# Covering the K14–L18 Helix of RimI: A Binder Workshop

The surface in play is a target helix carrying both lysines and nonpolar residues, together with nearby loops and short stretches of strand. The target is the ribosomal protein S18 acetylase RimI from Thermoanaerobacteraceae, possibly one domain of it. The binder is a 92-residue minibinder whose helices are numbered from its N-terminus. All structures and outcomes here are computed predictions; none has been measured at the bench.

Target sequence: MQIQVIEDYEIFKKLIKLNWGSEIIVVHNTVYKPEDLKGFFAYDEDGNVIGMIGHIIKNNECEIVILESFKQNAGIGTALINKIEEIAKKEGCDRIWLITTNDNLNALGFYQKKGFKIKAVYPGVIDEARKIKPEIPLIADNGIPIRDEIELEKSIG

Starting binder sequence: SSLEEILKHLYEEMKLLEPGDEGRDKVFRELVKVALQKNGVSIKKFDKVDKFLDEIFEKVKKAKDFSEEEYEKYIKELFKELVKFIKEILSQ

In silico complex, binder last:
């Protein structure tokens, strides 16, 4: 597995659209475009893209905006998070943080196992996100209504 | 979230292919491979996937002189071949 800086933003943008139905990302009352992000692709040994992570460093904080592993149980998410921790430390960040939604139980489990803590819960805010991105489903594939944002963080010493 | 939604997305992306545009071919190849991975297809099958897509891209090259209407019909037929291939690969 090789992790490399994203340089082909056309592929990045289309992969975001494939995974989330839109090229924009709406989170914590903010709209991001793929061009606003820096990130990494994970590649297998044959050069296929098997995962991606997108982040923003601002005000000595690193926000993970997207993280996707296209193949489960292969350690891809862990490798991408480790890369972000390396970069955040090098850039002098004092924390890494992210927003996930209440329905995303796999993300909640994954990040907490990586040492992230729940910082805050923002009940009901997805109703405002739907005003910008109406394609956000009312109910997730697992049957959980998509309603709330959950902020997770990890301190960098 | 379903195979149908992914296939619908792939059709819209396939309509963006242009004869001789290797950059668009590369993008489409990556989209197909990501879609297959998300649906549980082993990367060990990707040599077979690449061979199939190479054939598709060669067929797209042959359409360089098609009218817009001819091209749209042709892409629709090629997409039916892709759907058949994807369903075969998923059933293995």
């Amino acid at each position: 597995m090789q992790i490399q800086v994203i340089e082909d933003y056309e592929i990045f943008k289309k992969l975001i659209k494939l995974n989330w139905g839109s090229e924009i990302i709406v989170v914590h009352n903010t709209v991001y475009k793929p061009e606003d992000l820096k990130g990494f692709f994970a590649y297998d040994e044959d050069g296929n893209v098997i995962g991606m992570i997108g982040h923003i460093i601002k005000n000595n904080e690193c926000e993970i905006v997207i993280l996707e592993s296209f193949k489960q149980n292969a350690g891809i998410g862990t490798a991408l998070i480790n890369k972000i921790e390396e970069i955040a430390k090098k850039e002098g960040c004092d924390r890494i943080w992210l927003i996930t939604t209440n329905d995303n139980l796999n993300a909640l489990g994954f990040y907490q196992k990586k040492g992230f803590k729940i910082k805050a819960v923002y009940p009901g805010v997805i109703d405002e996100a739907r005003k910008i991105k109406p394609e956000i489903p009312l109910i997730a594939d697992n049957g959980i209504p998509i309603r709330d944002e959950i902020e997770l963080e990890k301190s960098i010493g | 979230s379903s195979l149908e939604e992914i296939l619908k997305h792939l059709y819209e992306e396939m309509k963006l292919l242009e004869p001789g545009d290797e950059g668009r071919d590369k993008v489409f190849r990556e989209l197909v491979k990501v879609a297959l991975q998300k649906n549980g297809v082993s990367i060990k099958k990707f040599d077979k996937v690449d061979k199939f897509l190479d054939e598709i891209f060669e067929k797209v090259k042959k359409a360089k002189d098609f009218s817009e209407e001819e091209y749209e019909k042709y892409i629709k037929e090629l997409f039916k071949e892709l759907v058949k291939f994807i369903k075969e690969i998923l059933s293995q």

In the starting model, binder helices 1 and 2 cover the target helix from I11 to N19. Binder E13 forms a salt bridge with target K14, while binder L31 and V34 pack against target leucines. Helix 2 also reaches target F70 and E68, and helix 3 sits by the loop holding target D44 and N48. Each variant below is built on the running best, which changes only when a variant is predicted to bind better.

## Facing K14 and L18

What does the double mutation E13S and E30K do to binding?

Result: It is predicted to weaken binding greatly, so the starting design stays the running best. In helix 1, E13 packs on target K14 and pairs with its charge; in helix 2, E30 only grazes target I11 and V49. The variant has no reliable modelled placement, so its new contacts can't be read. Serine has no charge to offer K14, a likely part of the loss, but the two mutations aren't separated here.

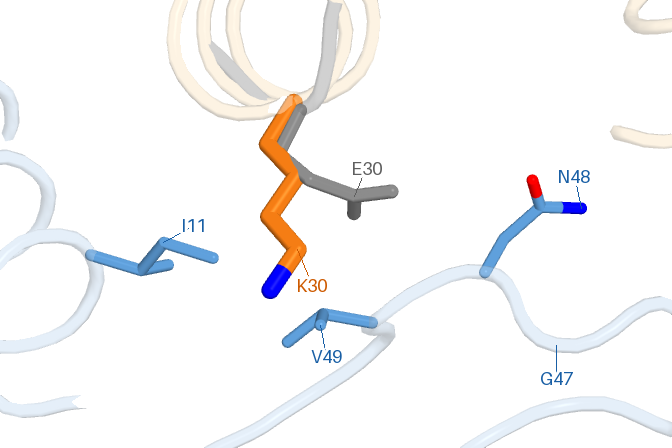
E30K, laid onto the earlier design's pose, near target I11, G47, N48 and V49; the old side chain is gray, the new one orange and the target's residues blue. Here and below, any dashes link polar atoms that lie close in one sampled model; a bond that most other predictions lack is treated as absent in the text.

How does L31D, in the middle of helix 2, look for binding?

Result: Very poor; predicted binding deteriorates sharply, and the mutation is dropped. L31 packs on target K14, L15 and L18. The model can't place the variant with confidence, but a charged aspartate is probably a bad match for a spot lined by two leucines.

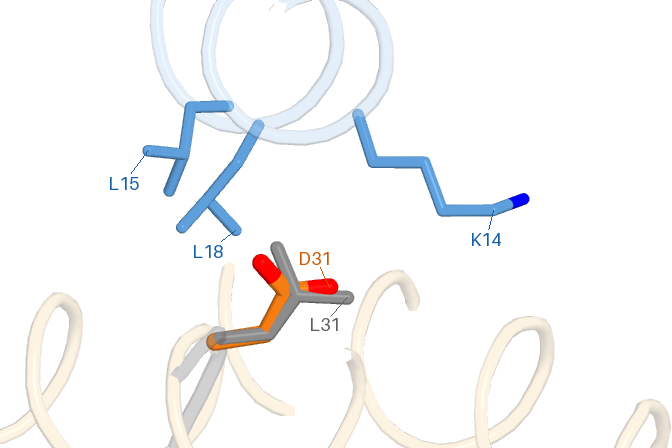
L31D, laid onto the earlier design's pose, with target K14, L15 and L18.

Does the I6M variant bind the target more tightly than the running best does?

Result: Yes, more tightly, by prediction, and M6 is carried forward. I6, in helix 1, has no steady contact with the target, whereas M6 packs on target L18. Methionine's longer nonpolar side chain probably helps it get there. Elsewhere, binder S1 gains hydrogen bonds to the backbone of target L18 and N19, and H9 gains packing on target G21, while L31 loses its contact with L18.

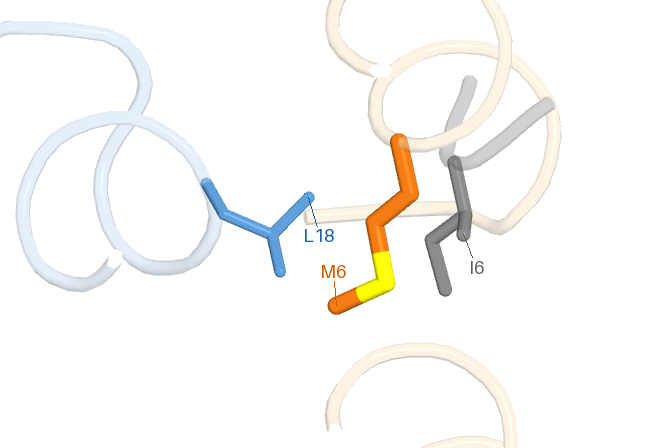
I6M beside target L18.

Is binding impaired by E13Q?

Result: Yes, severely impaired in the prediction; E13 stays. This mutation tests position 13 alone. E13 packs on target K14 and forms a salt bridge with it, and the variant again lacks a trustworthy pose. Glutamine is close to glutamate in size but uncharged, so the missing negative charge is the likely cause.

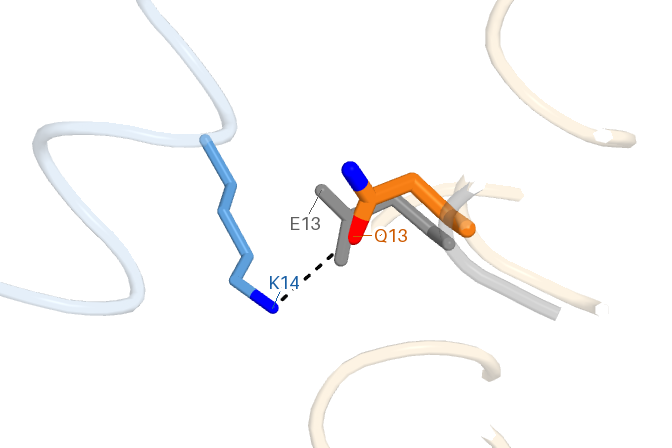
E13Q beside target K14.

Does the H9V variant bind the target less well than the running best?

Result: No, it is predicted to bind better, and V9 joins the running best. In helix 1, H9 packs on target K17 and G21. V9 keeps K17 and exchanges G21 for L18. A nonpolar valine probably suits that leucine better than histidine does.

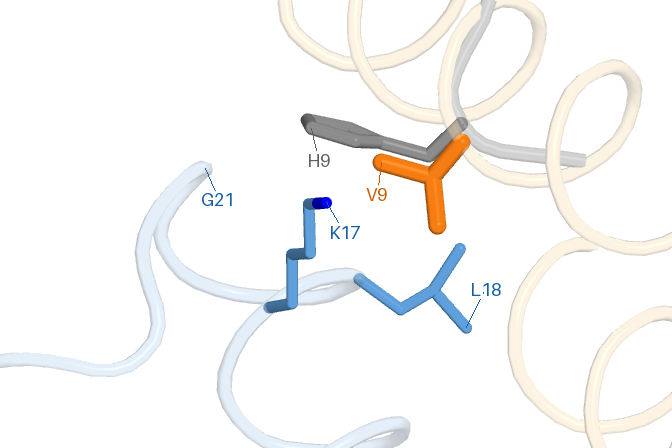
H9V with target K17, L18 and G21.

## Helix 2 by K14, and a neighbor on helix 1

What does the pair G23E and V27A, both in helix 2, do to binding?

Result: It strengthens predicted binding, and both mutations are kept. Position 23 has no steady target contact before or after. V27 and A27 both pack on target K14, and L31 gains packing on target I11. The smaller alanine may let neighboring side chains settle closer, but the two mutations arrive together and neither can claim the gain.

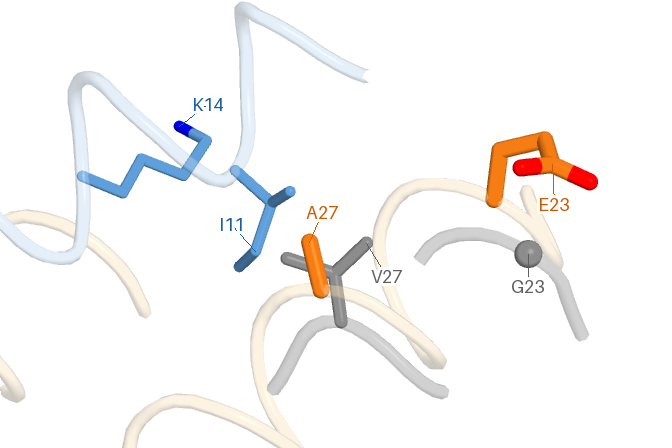
V27A and G23E, with target I11 and K14.

How does M14A, in helix 1, look for binding?

Result: Unremarkable, with predicted binding about unchanged; the running best keeps M14. Neither side chain has a steady contact with the target, which fits the flat outcome.

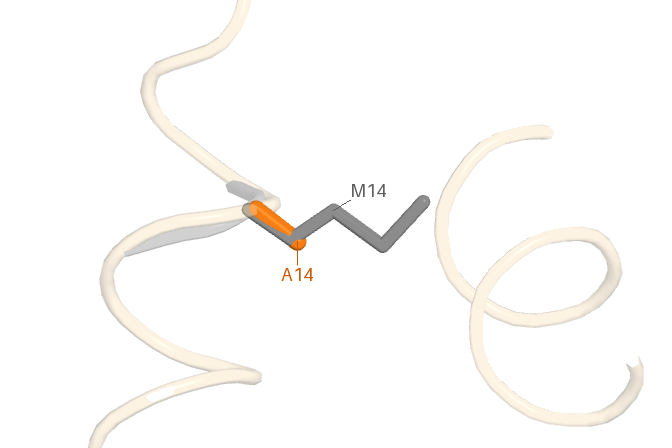
M14A, with no target residue close enough to be drawn.

## The D44–N48 loop and the binder's first residue

Does the I43T variant, changed in helix 3, bind the target more tightly than the running best does?

Result: Yes, more tightly, according to the model, and T43 is carried forward. I43 packs on target K71; T43 instead hydrogen-bonds to target D44. A polar side chain is plausibly a better partner for a charged aspartate than a purely nonpolar one.

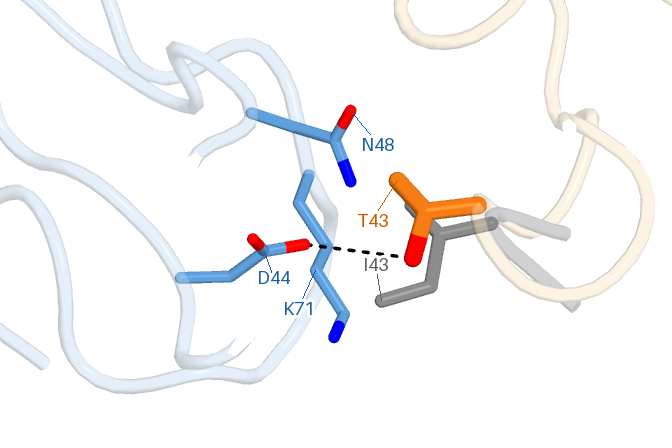
I43T with target D44, N48 and K71.

Is binding impaired by S1M, in the loop that starts the chain?

Result: No, predicted binding is preserved, and S1 remains. S1 hydrogen-bonds to the backbone of target N19. M1 packs on target N19, W20 and G21 instead. One kind of contact seems to make up for the other.

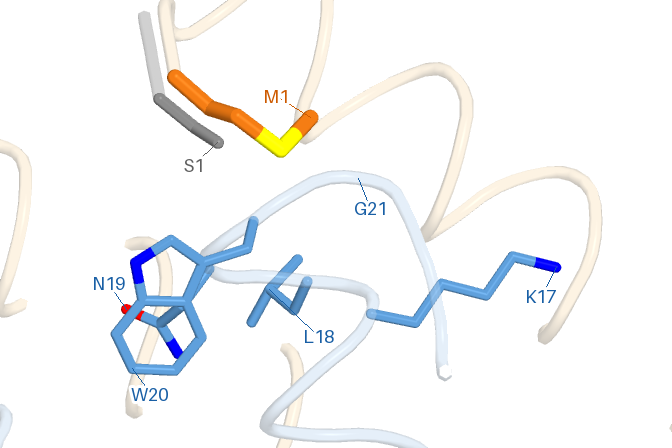
S1M with target K17, L18, N19, W20 and G21.

Does the F46M variant, changed in helix 3, bind the target less well than the running best?

Result: Yes, less well in the prediction, and F46 stays. Both side chains pack on target N48, so that contact doesn't explain the drop. Losing the aromatic ring may matter. Binder E23 also ends up near target D8, where two negative charges would repel.

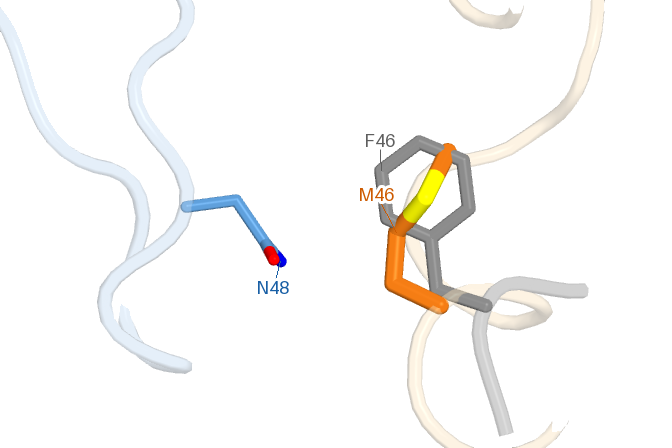
F46M beside target N48.

## Back to the leucine contacts

What does L10F, in helix 1, do to binding?

Result: It is predicted to weaken binding greatly, so L10 stays. L10 packs on target L18, but F10 has no steady target contact. M6 loses L18, V9 loses K17 and S1 loses its hydrogen bond to the backbone of N19. A new salt bridge from E13 to target K17 doesn't rescue the design. Phenylalanine is probably too bulky here.

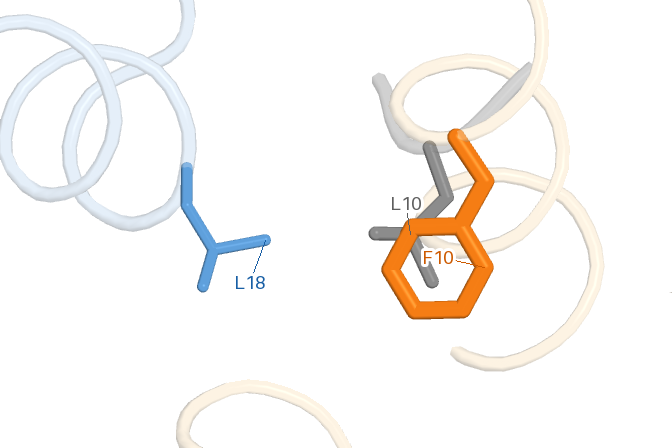
L10F beside target L18.

How does the trio E30R, T43V and F46L look for binding?

Result: Very poor; predicted binding falls sharply, and none of the three is kept. In helix 2, E30 packs on target I11, and R30 packs on I11 and V49. In helix 3, T43 gives up its hydrogen bond to target D44, with V43 packing on K71, while L46 still packs on N48. A27 and L31 also lose contacts with K14 and L18. Losing the polar link to D44 may contribute, but the trio can't be untangled.

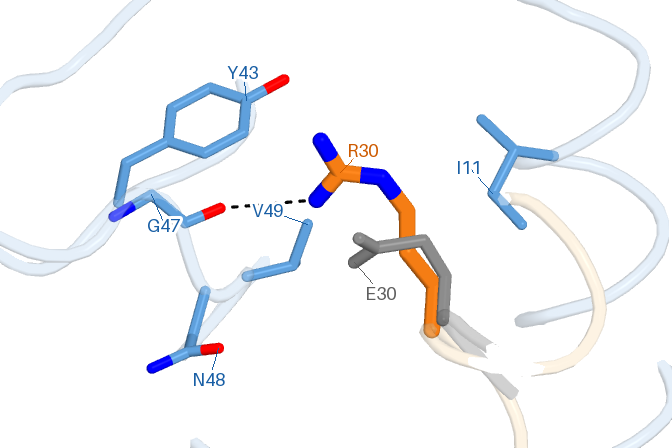
E30R with target I11, Y43, G47, N48 and V49.

Does the A27L, L31I and A35I variant, changed along helix 2, bind the target more tightly than the running best does?

Result: No, less tightly, by prediction, and the running best is unchanged. A27 packs on target K14, but L27 moves to I11. L31 packs on K14, L15 and L18, while I31 keeps only K14. I35 gains packing on L18, where A35 had only a faint touch. V9 and L10 lose contacts with K17 and L18. The added bulk may disturb the fit, though no single mutation can be blamed.

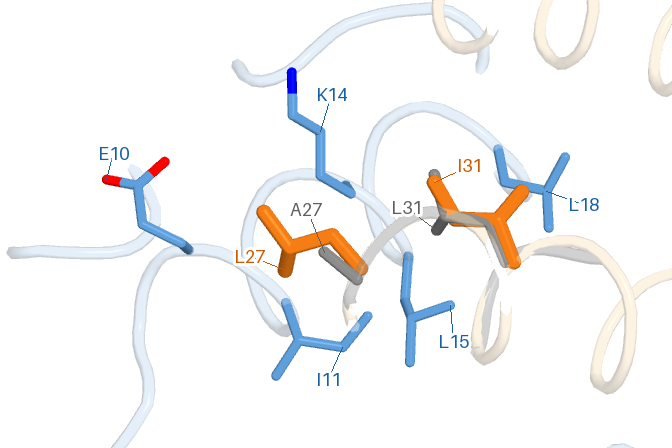
L31I and A27L with target E10, I11, K14, L15 and L18.

## The F70 side of helix 2

Is binding impaired by E30V and Q37I in helix 2, combined with K87Y in helix 4?

Result: Not at all; predicted binding is enhanced, and all three are carried forward. E30 packs on target I11, whereas V30 packs on L15. Q37 packs on target F70 and hydrogen-bonds to the backbone of V49; I37 gives up that bond and packs on F70 and K71. Position 87 has no steady target contact either way. Nonpolar side chains probably suit L15 and F70, but the gain belongs to the group.

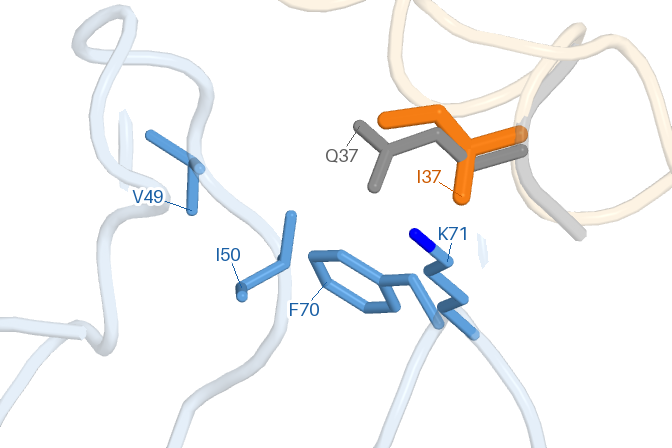
Q37I with target V49, I50, F70 and K71.

Does the variant with S1G, A27E and I37L bind the target less well than the running best?

Result: No, it is predicted to bind about as well, and the running best stands. G1 loses the hydrogen bond to the backbone of target L18. E27 gains a salt bridge with K14 but sits near the like-charged D8. L37 keeps the packing on F70 and K71. These gains and losses may cancel out.

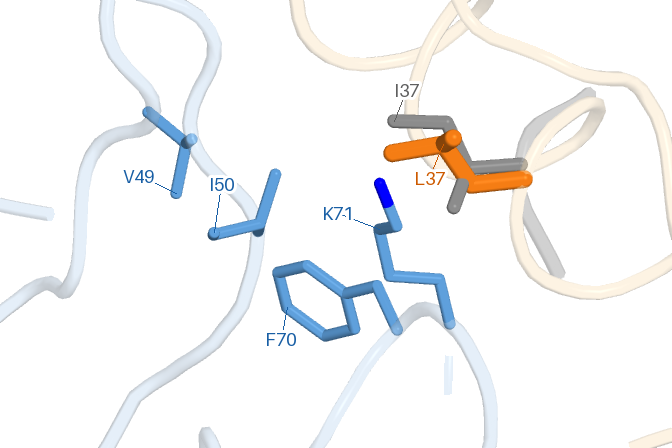
I37L with target V49, I50, F70 and K71.

What does V34I, in helix 2, do to binding?

Result: It is predicted to weaken binding greatly, so V34 stays. V34 packs on target L15, L18 and F70. I34 keeps all three and adds V49, so the contacts don't explain the loss. The extra bulk may strain the fit.

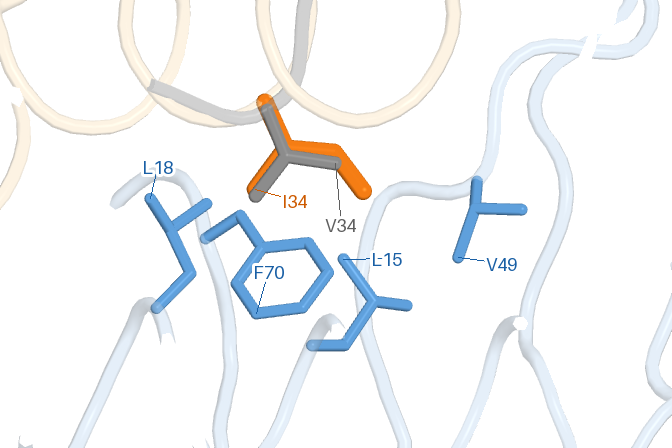
V34I with target L15, L18, V49 and F70.

## The whole interface

The overall best is the design carrying I6M, H9V, G23E, V27A, E30V, Q37I, I43T and K87Y, predicted to bind far better than the start.

Final binder sequence: SSLEEMLKVLYEEMKLLEPGDEERDKAFRVLVKVALIKNGVSTKKFDKVDKFLDEIFEKVKKAKDFSEEEYEKYIKELFKELVKFIYEILSQ

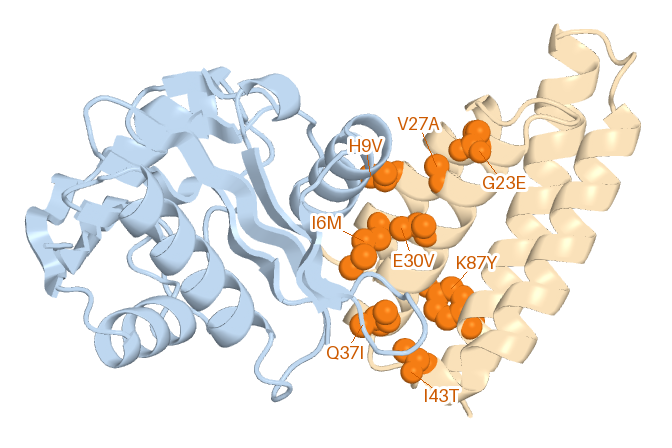
The whole final complex, target pale blue and binder pale orange, with side chains that differ from the start as orange spheres.

## What this target wants from a binder

The predictions favor a negative side chain at binder position 13, facing target K14; uncharged glutamine is costly there even on its own. Around target L15 and L18, they favor nonpolar side chains of the right size: M6, V9, L10, L31 and V34. They warn against a charge at 31, phenylalanine at 10 and even the slightly larger isoleucine at 34.

At position 27, small alanine serves well, though its evidence comes only from grouped mutations. The same caution applies to V30 and to I37, which packs on target F70; leucine at 37 also appears acceptable. Near the target's loop, F46 is favored over methionine, and threonine over isoleucine at 43, although T43's bond to D44 isn't among the final model's steady contacts. K38, never varied, keeps its predicted salt bridge with target E68.

Positions 1 and 14 look tolerant. The broader lesson is to match charge at K14, keep the leucine-facing surface nonpolar, and be wary of added bulk even when it brings extra contacts.